Sequence changes in a nanobody modelled against a HigA family antidote protein

The target was a HigA family addiction module antidote protein from an Acidobacteriota bacterium.

Target sequence: MARLKPIHPGEILREEFMVPLHLNANKLALALHVPAPSIYEIVKEERGISAEMALRLGYVFGTTPDFWLNLQSEFDLRVVRNQKEAKVKNQVRPLEVHG

Starting nanobody (the binder), numbered sequentially along the chain: EVQLQASGGGLVQAGGSLRLSCAASRSIFDLVFMGWYRQAPGKQRELVASISSLGKALYPDSVKGRFAISRDNAENTVYLQMNSLKPEDTAVYYCNTLDFFGNKFWGQGTQVTVSS

All structures and all effects of mutations described here were inferred from computational predictions, and none was measured.

(1) The first candidate carried V32A/L58D. In the starting binder, V32 of CDR1 rested against target F67, and L58 of CDR2 against target L21. When these mutations were applied, predicted binding weakened sharply. The candidate could not be placed reliably on the target, so its contacts were unknown. Alanine offers less nonpolar surface than valine, and aspartate would put a charge beside a leucine, so either could have been responsible. The starting binder remained the parent sequence.

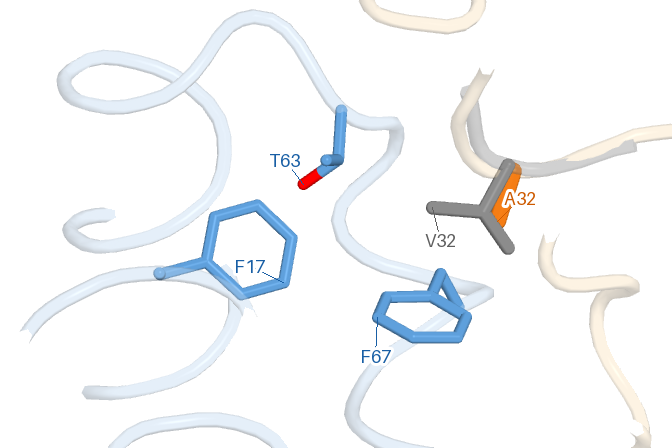
V32A laid onto the parent's pose near target F17, T63 and F67, with the old side chain in gray, the new one in orange and target residues in blue. In every panel, a dashed line is a polar contact in that particular model; some don't hold up in repeat predictions, and the text doesn't count them.

(2) V32L/F33R altered neighbouring CDR1 positions, where V32 met target F67 and F33 lay against target E16 and F17. The computed call was much worse than the parent sequence, and the pair was dropped. No dependable binding arrangement emerged. Although arginine can pair with glutamate, it may have been a poor partner for the ring of F17, and the larger leucine may have crowded F67.

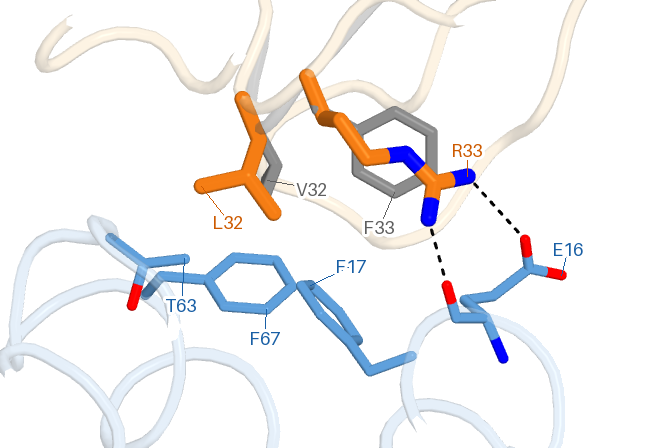
V32L/F33R with target E16, F17, T63 and F67.

(3) S52D/L54I changed the part of CDR2 facing a target loop. Binder S52 touched target G62 and hydrogen-bonded to its backbone, while L54 lay along target G62, T63 and T64. The binder bearing both mutations was predicted to stick far less well than the parent sequence and was set aside. Its position on the target was uncertain. Aspartate ordinarily cannot donate a hydrogen bond as serine does, and isoleucine branches closer to the backbone than leucine, so either might have spoiled the fit.

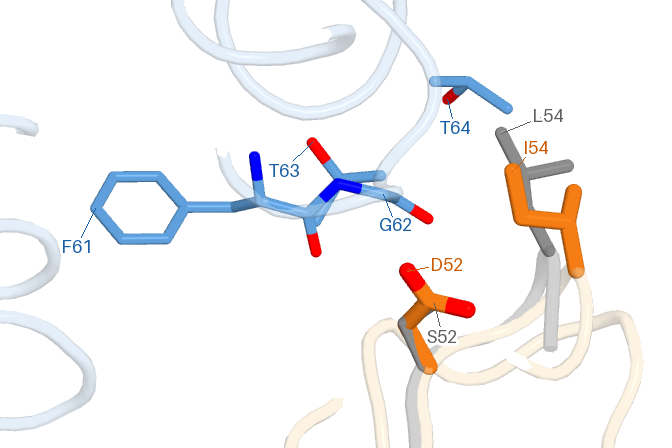
S52D/L54I laid onto the parent's pose beside target F61, G62, T63 and T64.

(4) V32L/S53N combined a change at the contact with target F67 and one at binder S53, which only grazed target G62 and T64. The pair disfavored binding in the prediction and was not retained. No trustworthy complex was obtained. Leucine at position 32 was again a suspect, but its effect could not be separated from that of the asparagine.

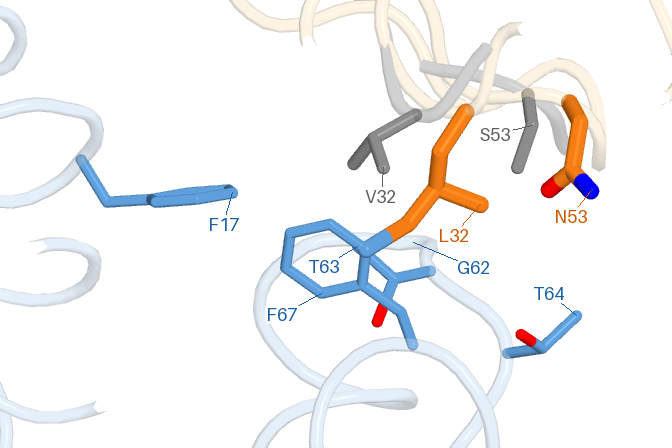
V32L/S53N with target F17, G62, T63, T64 and F67.

(5) S52N alone replaced the binder serine that hydrogen-bonded to the backbone of target G62. It was predicted to make a much looser binder than the parent sequence, which was kept. The modelling did not settle on a bound position. Asparagine can donate hydrogen bonds but is bulkier than serine, suggesting that this close approach to the target backbone needed a small side chain. That would also fit the earlier result with aspartate.

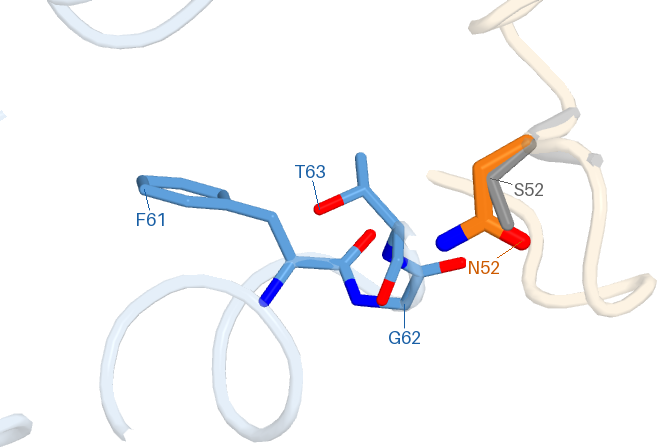
S52N laid onto the parent's pose near target F61, G62 and T63.

(6) G102N added a side chain to a CDR3 glycine that sat at the fringe of target I7, I12 and L71. With this mutation, modelled binding weakened greatly, and it was discarded. The complex was too uncertain for contacts to be read. Glycine may have allowed a backbone turn that other residues adopt less easily, or there may have been no room for a side chain near these nonpolar residues.

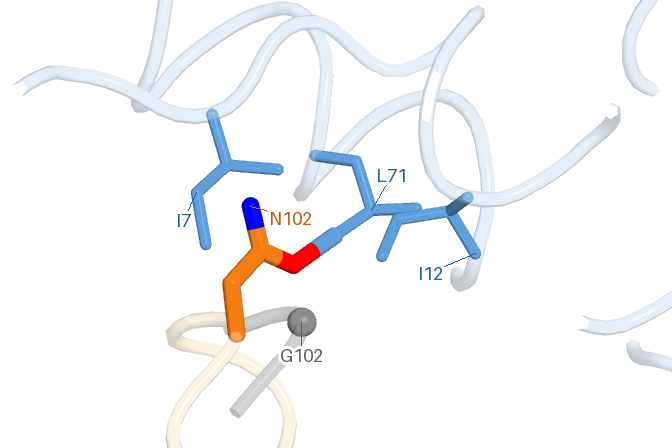
G102N with target I7, I12 and L71.

(7) L54W/L58K replaced the CDR2 leucines that covered the target's G62–T64 loop and target L21, respectively. The predicted call was far worse, leaving the parent sequence unchanged. Again, no reliable placement was found. Tryptophan may have been too large to lie along the loop, and lysine, like aspartate before it, would bring a charge to a nonpolar contact.

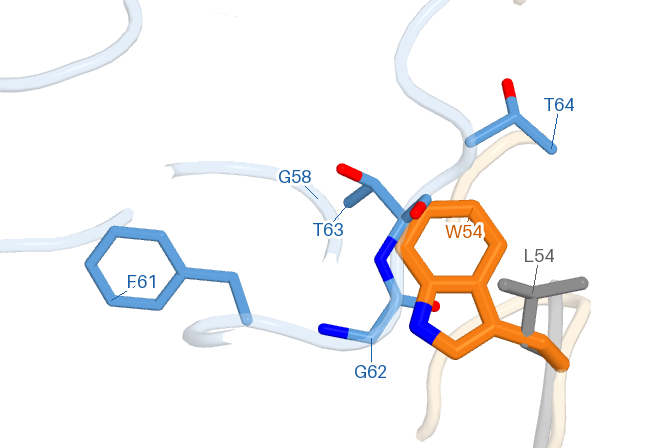
L54W from L54W/L58K, laid onto the parent's pose near target G58, F61, G62, T63 and T64.

(8) V32L/F101K changed the valine against target F67 and a CDR3 phenylalanine that lightly brushed target L71. This binder was expected to hold the target less well than the parent sequence and was not pursued. Its binding geometry remained unresolved. Each candidate containing V32L had now lost ground, consistent with limited room beside F67, although the mutation had never appeared alone. The loss of the ring at position 101 could also have contributed.

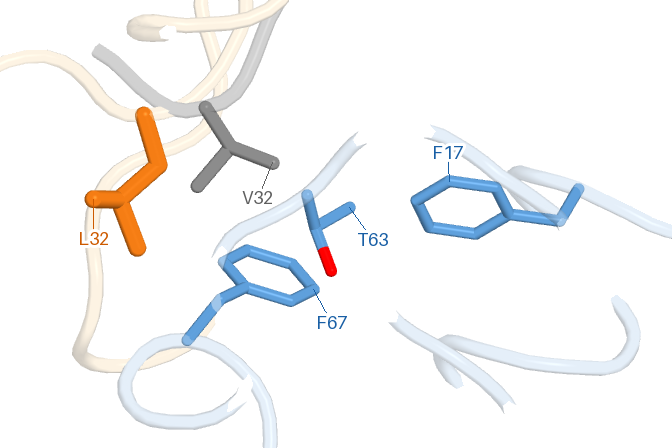
V32L from V32L/F101K, with target F17, T63 and F67.

(9) S52D/L58P altered the serine bonded to target G62 and the leucine resting on target L21. Together they were computed to disfavor binding, and neither was kept. No credible bound structure resulted. Besides the possible crowding at position 52, proline lacks a backbone amide hydrogen and could have distorted the strand carrying position 58.

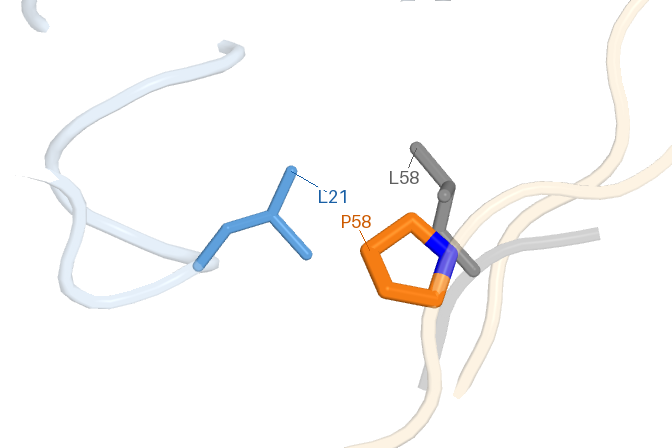
L58P from S52D/L58P, laid onto the parent's pose beside target L21.

(10) F101Y added a hydroxyl group to the binder ring that skimmed target L71. The prediction made it neither appreciably tighter nor looser than the parent sequence, which therefore stayed in place. Y101 made the same marginal contact with L71. The ring was preserved, and the hydroxyl apparently found no useful partner.

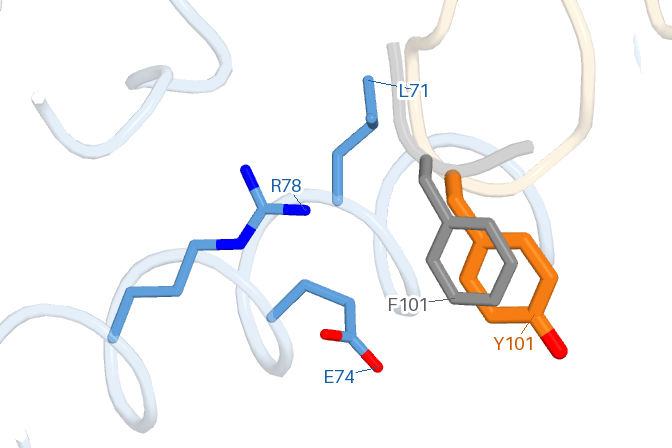
F101Y with target L71, E74 and R78.

(11) F33L replaced the CDR1 ring that lay against target E16 and F17. When it was applied, predicted binding strengthened greatly, and this candidate became the parent sequence. L33 kept the contact with F17 but no longer met E16. Elsewhere, binder L54 gained a backbone-to-backbone hydrogen bond with target G62, while binder L98 lost its contact with target F67. A smaller side chain that was still nonpolar, unlike the earlier arginine, may have let the binder settle more closely against the target loop.

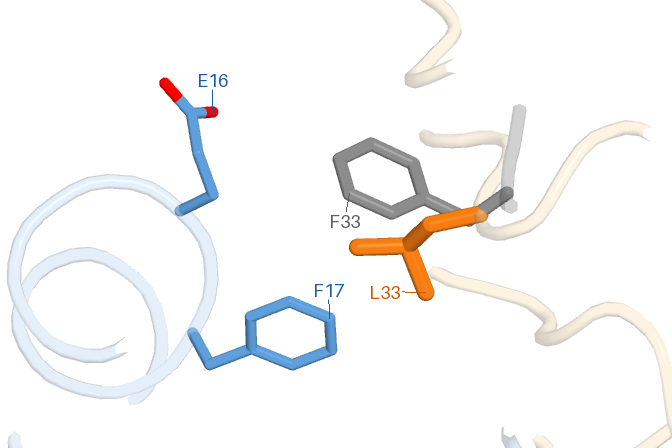
F33L with target E16 and F17.

(12) F101V, made on the F33L background, shrank a binder side chain that lay at the edge of target N70 and L71. The computed call was worse, and the mutation was dropped. V101 retained only a faint contact with L71, and the neighbouring binder F100 lost a contact with target D66. The ring at position 101 may have helped to position CDR3, which would fit the tolerance of tyrosine and the poorer result with lysine.

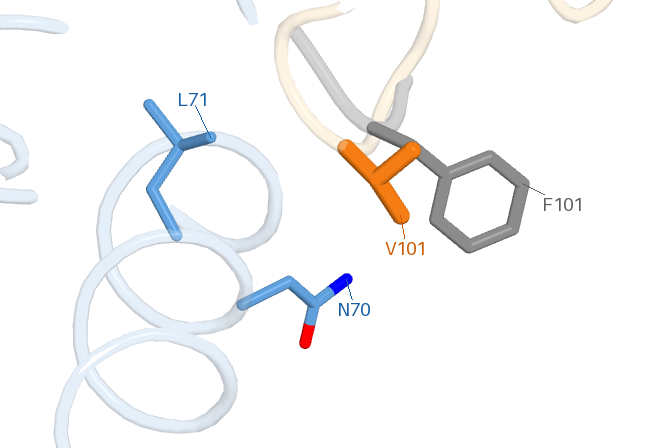
F101V with target N70 and L71.

(13) S53D/Y59H changed binder S53, which only glanced off target G62, T63 and T64, and binder Y59, which had no consistent target contact. The binder bearing this pair was predicted to stick better and became the new parent sequence. D53 lay against T63 and hydrogen-bonded to both the backbone and side chain of T64. H59 came just within reach of target L21, and binder L58 gained a contact with target F61. A carboxylate is well suited to accepting bonds from a backbone amide and a threonine hydroxyl, making D53 a plausible source of the gain, although it was not separated from Y59H. The earlier asparagine here was uncharged and had been accompanied by V32L, so it offered no clean comparison.

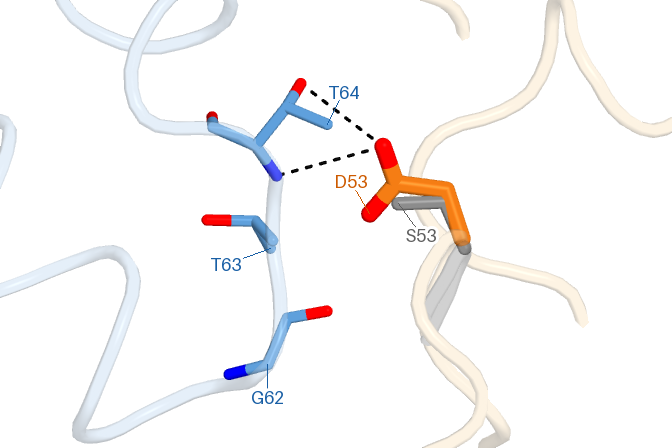
S53D from S53D/Y59H, with target G62, T63 and T64.

(14) L31F/N103S changed positions in CDR1 and CDR3, neither of which made persistent contact with the target. The pair favored binding in the prediction, and both mutations were carried into the parent sequence. F31 and S103 also stayed clear of the target, so the contacts did not explain the gain. An indirect effect on loop shape was possible, but could not be assigned to either mutation.

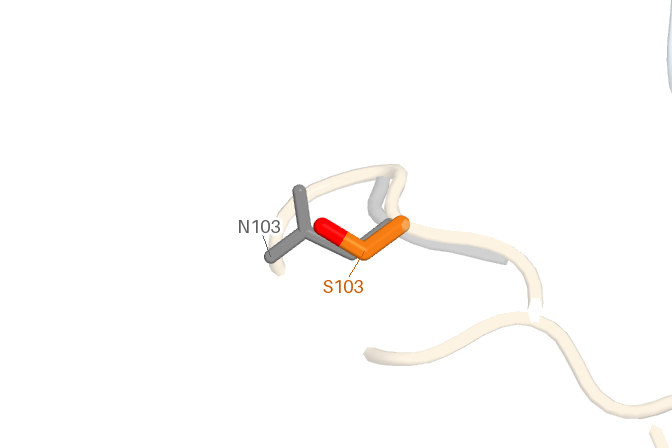
N103S from L31F/N103S, with no target residue near enough to be drawn.

(15) G102I replaced the CDR3 glycine bordering target I12 and L71. It was expected to make a far looser binder than the parent sequence and was not adopted. I102 found no lasting contact, and the binder shifted on the target. Binder F31 now met target T64 and D66, and L33 met target F67, but binder V32 lost target T63 and F67, and framework L47 lost target L21. Since polar asparagine and nonpolar isoleucine both fared badly, the position probably depended on the small size or flexibility of glycine.

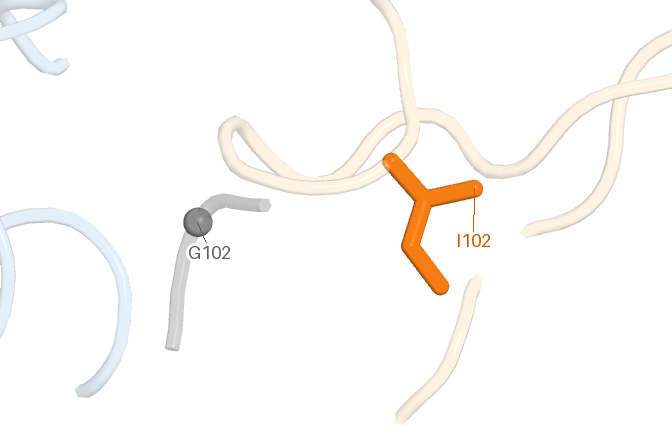
G102I with the parent binder laid onto the candidate's pose and no target residue near enough to be drawn.

(16) L54I/F101W changed the binder leucine that lay along target G62, T63 and T64 and shared a backbone hydrogen bond with G62, together with the ring that grazed target L71. With these mutations, predicted binding weakened, and the parent sequence was retained. I54 touched only G62 and lacked the hydrogen bond, while W101 stayed marginally in contact with L71. Binder S52 no longer pressed against G62, and D53 lost both its contact with T63 and its bond to the T64 backbone. The clustering of losses in CDR2 suggested that isoleucine fitted the loop less well than leucine, though an effect of F101W was not excluded.

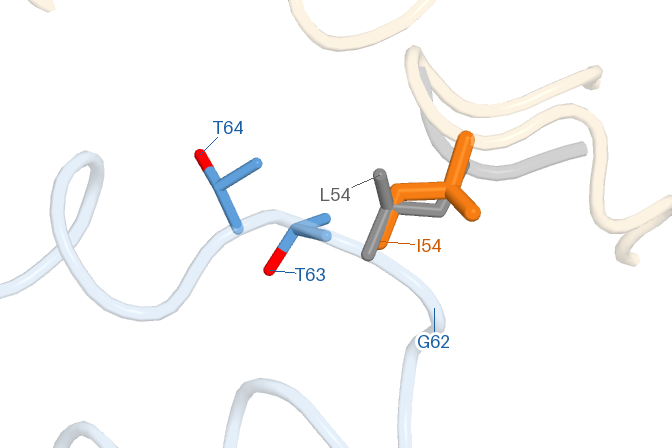
L54I from L54I/F101W, with target G62, T63 and T64.

The best design overall was candidate 14, carrying L31F/F33L/S53D/Y59H/N103S. Its interface was modelled with confidence, and its predicted binding was far better than that of the starting binder.

Final sequence: EVQLQASGGGLVQAGGSLRLSCAASRSIFDFVLMGWYRQAPGKQRELVASISDLGKALHPDSVKGRFAISRDNAENTVYLQMNSLKPEDTAVYYCNTLDFFGSKFWGQGTQVTVSS

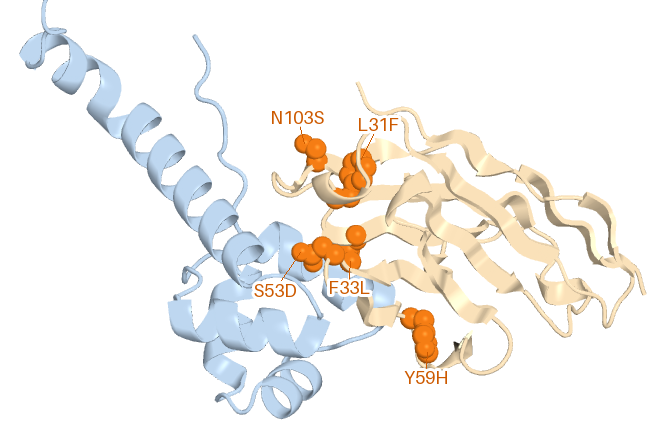
The whole final complex, with the target in pale blue, the binder in pale orange and side chains that differ from the start as orange spheres.

For this target, the predictions favored a close, hydrogen-bonded fit to the G62–T64 loop, using a small serine at binder position 52, aspartate at 53 (introduced together with H59) and leucine at 54. On the target's helices they favored nonpolar side chains, with binder V32 and F100 against F67, L33 and L98 against F17, L47 against P20 and L21, and L58 against L21 and F61. Leucine clearly outperformed phenylalanine at position 33. Binder K104 formed a salt bridge with target E16 and K56 lay along target V60–G62, but these lysines, like L47, L98 and F100, were never varied. In CDR3, the predictions favored glycine at 102 and phenylalanine or tyrosine at 101. The clearest changes to avoid were a larger residue at 52, a side chain at 102 and valine at 101. Replacing V32, L54 or L58, or putting arginine at 33, was also disfavored, although only ever in combination with another mutation.